User: The target is a helix-turn-helix transcriptional regulator from Acetobacteraceae.

Target sequence: MISHEDIWRALDLLATERGMTPSGLARAAGLDSTTFNPSKRMTPSGRPRWPGTESLARTLSATGISLEGFGRLMNGHGDRSAGAHHEHLRIVPFSELRQAALFDEAGLPCGERWETWDFHGLADHHSYAVLVDSDNMEPVFRNGAVLVVSPTAAIRQHDRVLLHGPDSHPCCGIVTDRWHDALPNAPLHERIRIRGVGRMEGETLEMDGDTRVHRIAMACL

Starting minibinder: SLTKDEILEIYLDELDEALPEVAKGGLTEEEKDDLESIADREMLKVLFYVVENFPGDENEEEIKEFLDKAQEAFKERLEEFKEEAKNR

The predicted pose of the binder on its target:
Amino acid sequence: MISHEDIWRALDLLATERGMTPSGLARAAGLDSTTFNPSKRMTPSGRPRWPGTESLARTLSATGISLEGFGRLMNGHGDRSAGAHHEHLRIVPFSELRQAALFDEAGLPCGERWETWDFHGLADHHSYAVLVDSDNMEPVFRNGAVLVVSPTAAIRQHDRVLLHGPDSHPCCGIVTDRWHDALPNAPLHERIRIRGVGRMEGETLEMDGDTRVHRIAMACL
Amino acid sequence: SLTKDEILEIYLDELDEALPEVAKGGLTEEEKDDLESIADREMLKVLFYVVENFPGDENEEEIKEFLDKAQEAFKERLEEFKEEAKNR
Repeated sequence: MISHEDIWRALDLLATERGMTPSGLARAAGLDSTTFNPSKRMTPSGRPRWPGTESLARTLSATGISLEGFGRLMNGHGDRSAGAHHEHLRIVPFSELRQAALFDEAGLPCGERWETWDFHGLADHHSYAVLVDSDNMEPVFRNGAVLVVSPTAAIRQHDRVLLHGPDSHPCCGIVTDRWHDALPNAPLHERIRIRGVGRMEGETLEMDGDTRVHRIAMACL
Repeated sequence: SLTKDEILEIYLDELDEALPEVAKGGLTEEEKDDLESIADREMLKVLFYVVENFPGDENEEEIKEFLDKAQEAFKERLEEFKEEAKNR
């Protein structure tokens, strides 16, 4: 759900909104002044370094921002509840969602294999578009429809979602239930129950947290 | 009753005690750094799941039950996180 880029961008935005540098924010939180420096955002091995959970908690306390407010910064809305206006979105046909290099490890759109679609509206920073290029999802989604999809929007009961991943066939469905599996030997995962649409009507899918489940915010044509 | 910020602090405090014991298992300093960041990644995902899916303080009991289960699952997965932290 949240990405490495989103959490560090949120910390930078928080610092800016409070009139500080990253080192100033760290000092205000009682942390080593280098804690949030760009050089600390990758490990020596070149892996993404996430901010320490205690460091984040101290920062939220020192600045007075709520968890909800920080979550809004991660979604690109600042400390206020407002969407970002766009003029273009990345677009890909539904049948091509399995192609390599469309998404990064966090499930966010990346790379140069995307086309561009003219879109004038509010969407979050990571939203992308999918062209429905078959009748497999009729009557819910028409062949030729364009779905605006958010990889970072919260998923709730009755939301329409897109499921995809490099090793799975993409499909759309409607969320019927959500829970967590806390079994001793299982990964900590959100479990989601989804009722299929179109050709998948009458099927129920249960997904764990490793499958990309992205919220469909709107459908256009 | 507790605010979400107070629940965050309790959850983080409880998990900080689990990580050092796993890190003693023969990791290089780079691998220890990676393990800590992988653990932070997983803990942050849980915490912001709570933010997104339990919007009010009236959900305090549900949040506590969820975090108790998440803490148990996290502790059981620490050896898997250790293997992920190894650069292989």

Every structure and every effect on binding here is predicted by computation, not measured.

True or false: with aspartate 40 to asparagine, the binder no longer binds as well as the starting design.

Advisor: False; it is predicted to bind better, and becomes the running best. In the binder's second helix, Asp40 rests against target Gly52. Asn40 keeps that contact, reaches target Trp50 and Pro51, and hydrogen-bonds to the Trp50 backbone. An amide can donate a hydrogen bond where a carboxylate cannot, which may explain the gain. Binder Ile38 also meets target Arg47.

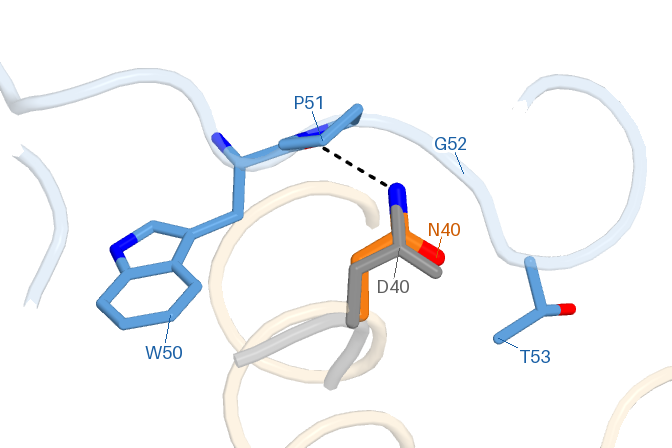
Aspartate 40 to asparagine, with the old side chain gray, the new one orange, and target Trp50, Pro51, Gly52 and Thr53 blue. In every panel, a dashed line is a polar contact in that particular model; some don't hold up in repeat predictions, and the text doesn't count them.

User: Would asparagine 40 to aspartate plus arginine 41 to methionine likely compromise the binder's hold?

Advisor: Yes, severely by prediction, with no reliable bound arrangement left. The reversion removes the amide that bonds to target Trp50, while methionine replaces an arginine lying against that tryptophan. Since the starting design docks with Asp40, losing binder Arg41 probably matters, despite its like charge near target Arg47.

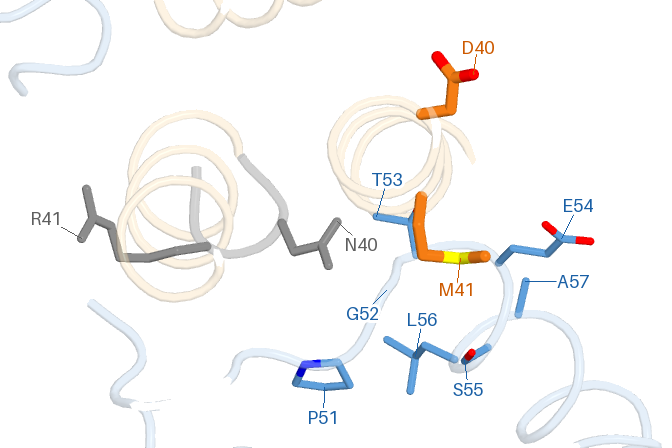
Asparagine 40 to aspartate and arginine 41 to methionine, overlaid on the earlier pose beside target Pro51 through Ala57.

User: Does aspartate 33 to glycine with isoleucine 38 to valine reduce binding?

Advisor: Yes, predicted binding falls sharply, and the binder's placement becomes uncertain. Binder Asp33 only grazes target Thr43, Pro44 and Arg49, while binder Ile38 leans on target Arg47. Glycine may loosen the second helix and valine shortens a contacting side chain, but their effects cannot be separated.

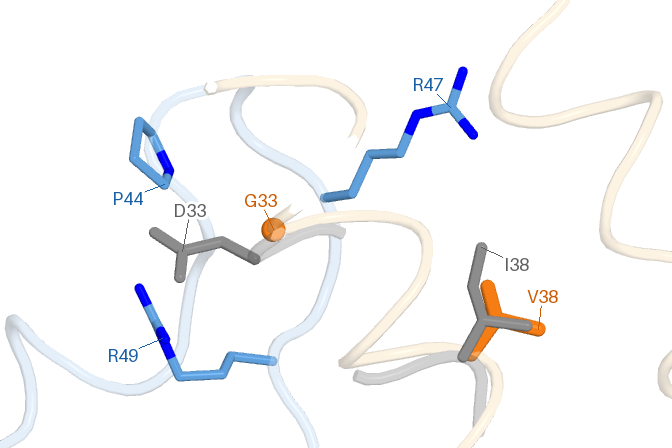
Aspartate 33 to glycine and isoleucine 38 to valine, near target Pro44, Arg47 and Arg49.

User: True or false: with glutamate 42 to lysine and glutamate 84 to serine, the binder falls behind the running best.

Advisor: True; it is predicted to bind far less well, with no dependable docking. Binder Glu42 has no lasting target contact, but Glu84, in the third helix, forms a salt bridge with target Arg47. Serine cannot replace that charge pairing, though the charge reversal at position 42 may also contribute.

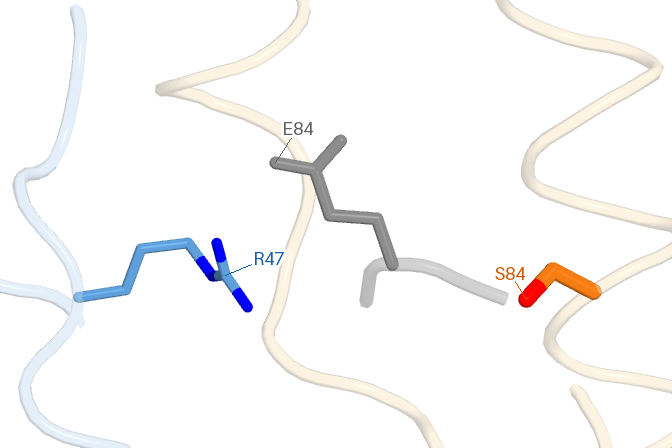
Glutamate 84 to serine, overlaid on the earlier pose beside target Arg47.

User: Would alanine 73 to leucine with arginine 88 to glutamine likely weaken the hold?

Advisor: Yes, the modelled hold is much weaker, and no clear complex emerges. Binder Ala73, in the third helix, only brushes target Pro187, and the binder's terminal Arg88 skims target Ser45 and Arg47. Such faint contacts do not explain the loss.

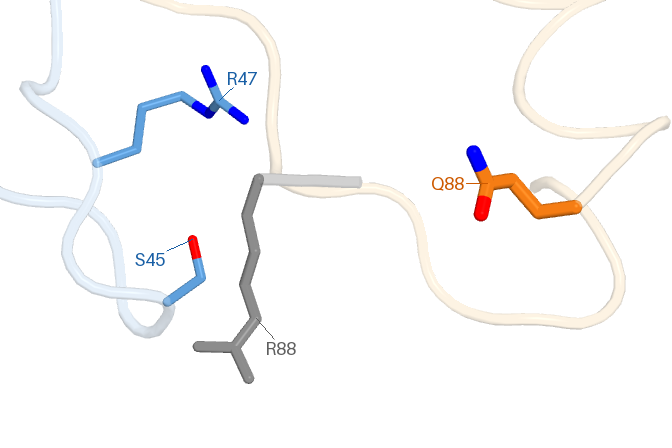
Arginine 88 to glutamine, overlaid on the earlier pose near target Ser45 and Arg47.

User: Does aspartate 34 to serine reduce binding?

Advisor: Yes, it greatly reduces predicted binding. Asp34, in the binder's second helix, hydrogen-bonds to target Thr43 and Ser45 and sits against Arg47. Serine hardly reaches that loop, the binder shifts, and its Glu84 loses the salt bridge to target Arg47. New hydrogen bonds elsewhere do not compensate, suggesting that this polar, positively charged loop prefers a carboxylate.

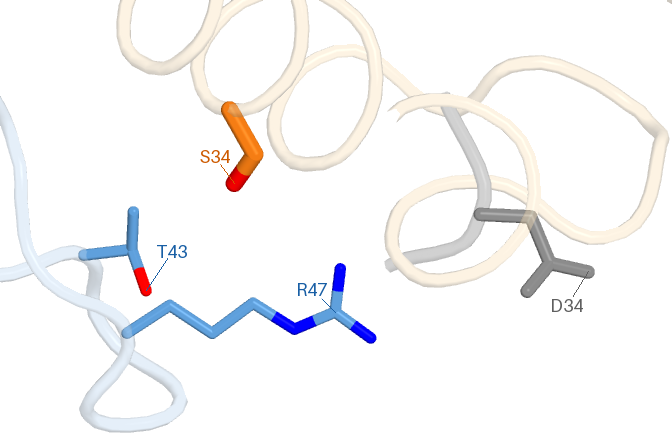
Aspartate 34 to serine near target Thr43 and Arg47, with the old binder overlaid on the new pose.

User: True or false: with glutamate 42 to isoleucine and leucine 44 to lysine, the binder no longer matches the running best.

Advisor: True; computed binding is far worse, with no trustworthy placement. Binder Leu44 nestles against target Ile7, Pro51 and Thr53, a largely nonpolar patch where burying lysine's charge would probably be costly. Binder Glu42 lacks a steady partner, but its replacement cannot be cleared of blame.

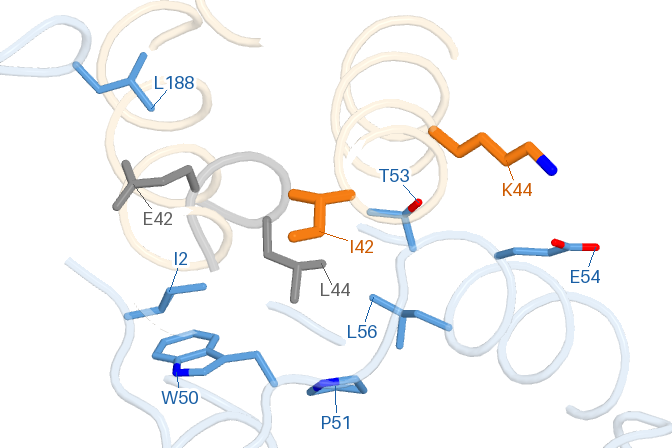
Leucine 44 to lysine and glutamate 42 to isoleucine, overlaid on the earlier pose among target residues including Ile2, Pro51, Thr53 and Leu188.

User: Would serine 37 to glutamate, leucine 44 to serine and arginine 88 to tryptophan likely compromise the hold?

Advisor: Yes, the expected loss is large, and the docking is unresolved. Binder Ser37 hydrogen-bonds to the backbone of target Pro48 and Trp50, where glutamate may fit poorly. Serine at binder position 44 offers little hydrophobic surface, and tryptophan adds bulk at the lightly engaged terminus. Any of these could contribute.

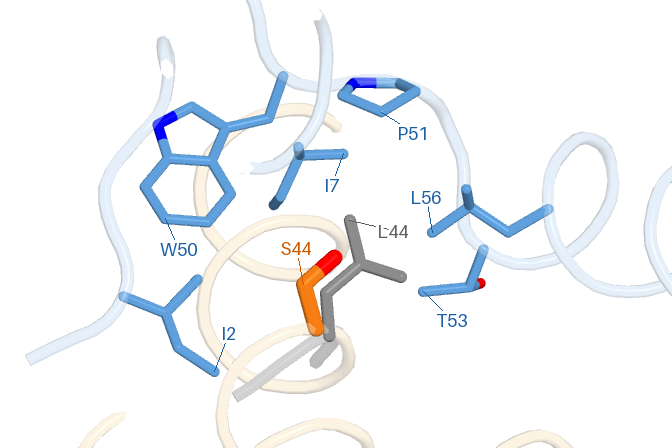
Leucine 44 to serine, with target Ile2, Ile7, Trp50, Pro51, Thr53 and Leu56.

User: Does leucine 47 to isoleucine reduce binding?

Advisor: Yes, predicted binding drops. This second-helix position keeps its contact with target Leu67 and adds Thr53, but the binder moves, and its Asp34, Ile38 and Glu84 lose interactions with target Arg47. Isoleucine branches closer to the backbone, which may nudge the helix out of position.

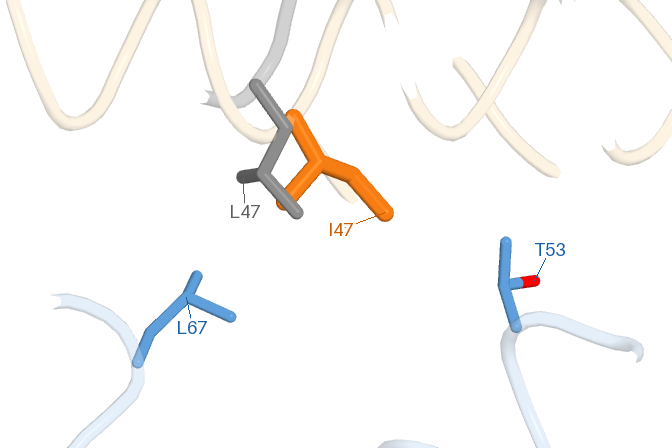
Leucine 47 to isoleucine, beside target Thr53 and Leu67.

User: True or false: with tyrosine 49 to lysine and arginine 88 to asparagine, the binder binds less well than the running best.

Advisor: True, and by a wide predicted margin, leaving no credible bound structure. Binder Tyr49, in the second helix, has only glancing contact with target Glu190, and binder Arg88 is similarly peripheral. Losing the aromatic ring might matter, but these contacts do not establish a cause.

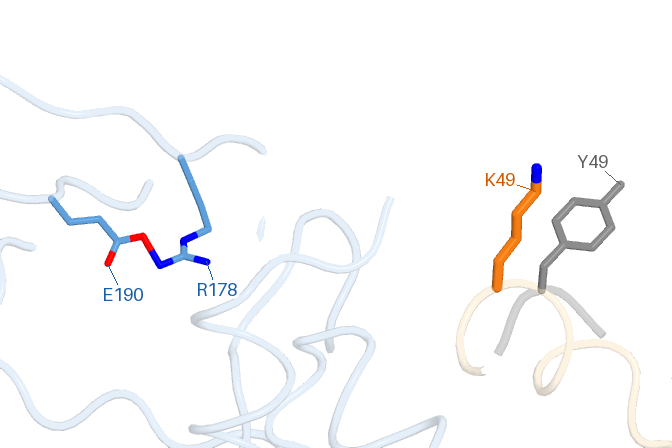
Tyrosine 49 to lysine, near target Arg178 and Glu190.

User: Would aspartate 5 to tryptophan likely loosen the hold?

Advisor: Yes, the modelled hold weakens. In the binder's first helix, Asp5 just reaches target Leu67, whereas tryptophan finds no stable partner. The binder repositions, bringing its Ile10 and Tyr11 against target Leu188 but giving up contacts with target Arg47 and Met1, so the effect seems indirect.

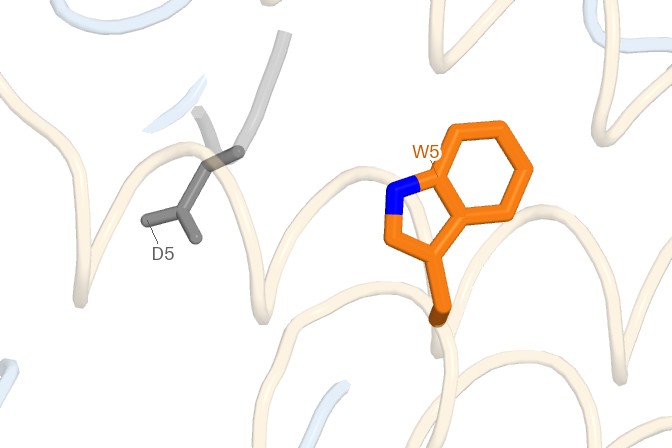
Aspartate 5 to tryptophan, with the old binder overlaid on the new pose and no target residue close enough to draw.

User: Does asparagine 40 to tyrosine with arginine 41 to isoleucine reduce binding?

Advisor: Yes, computed binding drops steeply, and the binder has no convincing position. Both original residues lie against target Trp50, with the asparagine bonding to its backbone. Tyrosine may be too bulky there, and isoleucine lacks arginine's reach, but neither is tested alone.

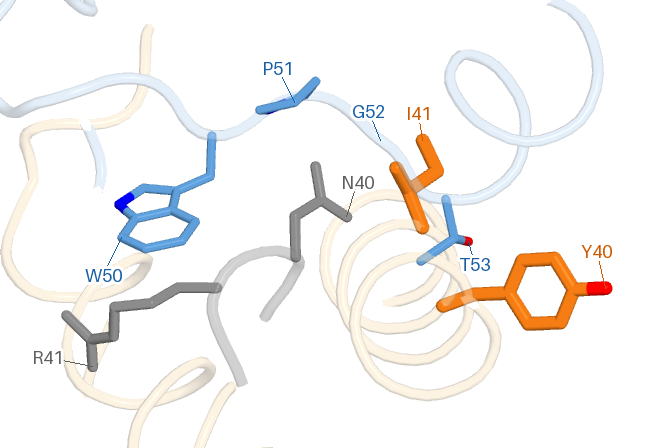
Asparagine 40 to tyrosine and arginine 41 to isoleucine, overlaid on the earlier pose beside target Trp50 through Thr53.

User: True or false: with isoleucine 38 to tyrosine and phenylalanine 66 to glutamate, the binder falls short of the running best.

Advisor: True; it is predicted to bind much worse, with its orientation in doubt. Binder Ile38 contacts target Arg47, and Phe66, in the binder's third helix, contacts target His180. Crowding at the first site or trading a nonpolar ring for a charge at the second could be responsible.

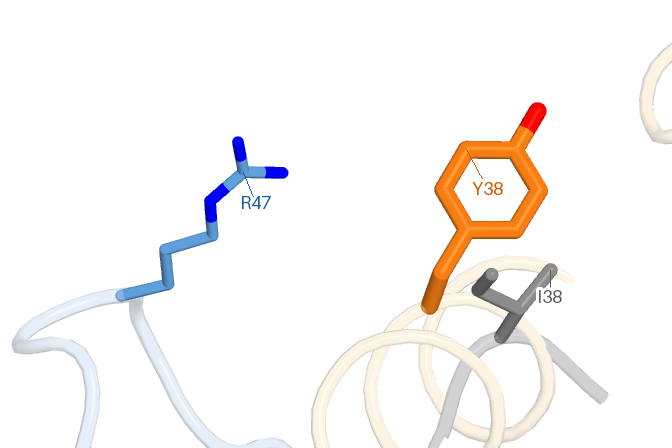
Isoleucine 38 to tyrosine, beside target Arg47.

User: Would lysine 69 to asparagine likely compromise the hold?

Advisor: Yes, the prediction is a far weaker hold. Lys69, in the binder's third helix, lightly touches target His180, while asparagine makes no persistent contact. The binder shifts, losing packing against target Arg47 and Met1 while gaining some against Arg49. The local change hardly accounts for so large an effect.

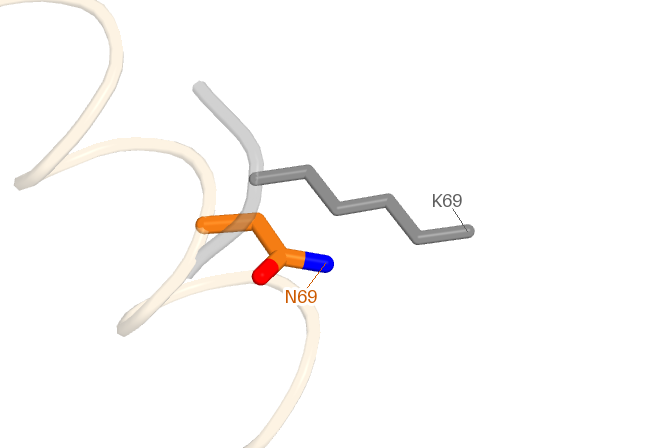
Lysine 69 to asparagine, with the old binder overlaid on the new pose and no target residue near enough to show.

User: Does combining serine 37 to asparagine, lysine 45 to alanine and glutamate 52 to lysine reduce binding?

Advisor: No, it increases predicted binding, and all three second-helix substitutions join the running best. Binder Asn37 keeps the backbone hydrogen bonds to target Pro48 and Trp50 and adds contact with Arg49. Binder Ala45 meets target Ile2, where lysine meets Met1. Binder Lys52 retains target Ala154, adds Ala153 and bonds to the Thr152 backbone. Together these apparently outweigh lost hydrogen bonds to target Thr43 and Ser45, though no single substitution can take the credit.

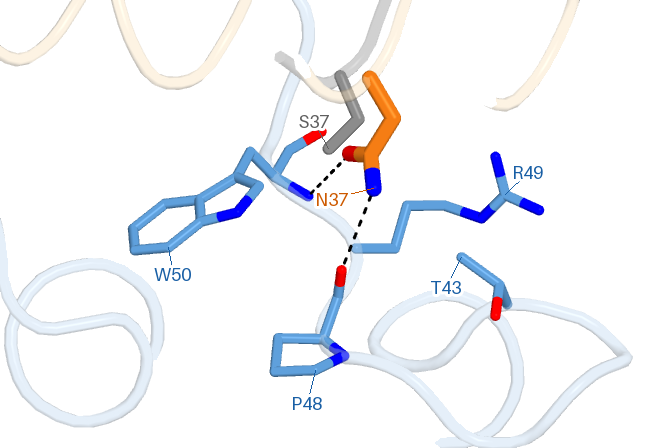
Serine 37 to asparagine, with target Thr43, Pro48, Arg49 and Trp50.

User: True or false: with alanine 18 to leucine and methionine 43 to glutamate, the binder no longer binds as well as the running best.

Advisor: False; predicted binding improves, and both substitutions are kept. In the binder's second helix, Glu43 preserves methionine's contact with target Thr53 and adds a hydrogen bond to it. Binder Asn40 and Leu44 engage target Trp50 more than in the previous running best, while binder Lys52 lets go of target Thr152 and Ala154. Binder position 18 makes no steady target contact either way, but leucine could help by supporting the first helix, so the credit stays with the pair.

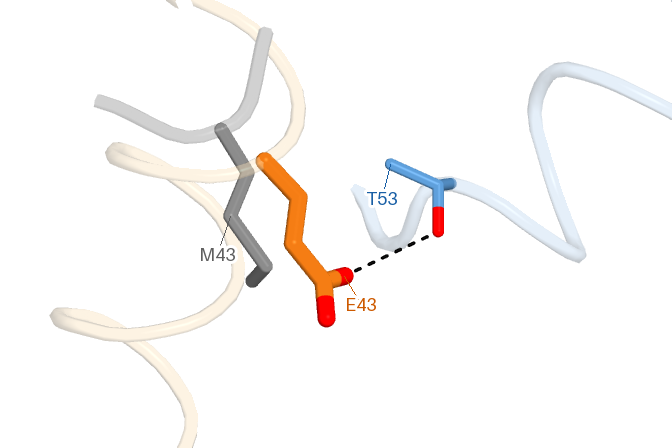
Methionine 43 to glutamate, beside target Thr53.

User: Which design is best overall?

Advisor: It carries Leu18, Asn37, Asn40, Glu43, Ala45 and Lys52, and is predicted to bind far better than the start, with a confidently modelled interface.

Its sequence is: SLTKDEILEIYLDELDELLPEVAKGGLTEEEKDDLENIANREELAVLFYVVKNFPGDENEEEIKEFLDKAQEAFKERLEEFKEEAKNR

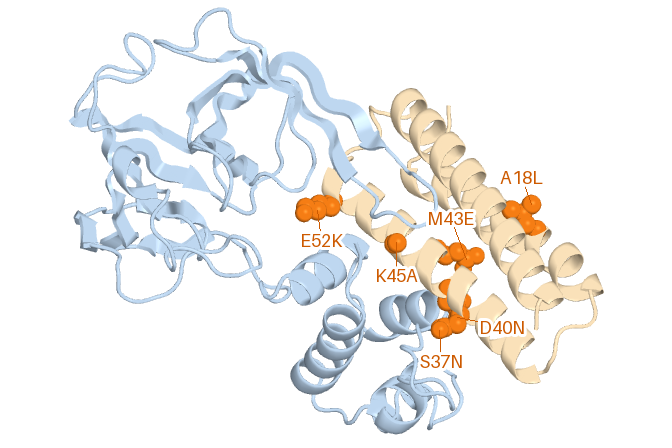
The final complex, with the target pale blue, the binder pale orange and side chains that differ from the start as orange spheres.

User: What does this target want from a binder?

Advisor: The predictions favor a second helix that runs from polar to hydrophobic. At the polar end, binder Asp33 and Asp34 pair with target Arg49 and Arg47. Binder Asn37 and Asn40 offer amides to the target backbone around Trp50, binder Arg41 lies against that tryptophan, and binder Glu43 hydrogen-bonds to target Thr53.

Farther along, binder Leu44 covers target Ile7 and Pro51, and binder Phe48, never varied, sits among target Leu56, Leu67, Phe70 and Met74. The binder's aromatic Tyr49 and Phe66 engage target His180 and Leu188, its Lys69 bonds to the target His180 backbone, and its small Ala73 fits against target Ala182 through Pro184.

The predictions disfavor serine at binder position 34, isoleucine at 47, tryptophan at 5 and asparagine at 69, each of which shifts the binder and costs contact with target Arg47. Less directly, the combined variants argue against replacing binder Arg41, making position 44 polar, removing the rings at 49 and 66, or adding bulk at 40 and 73.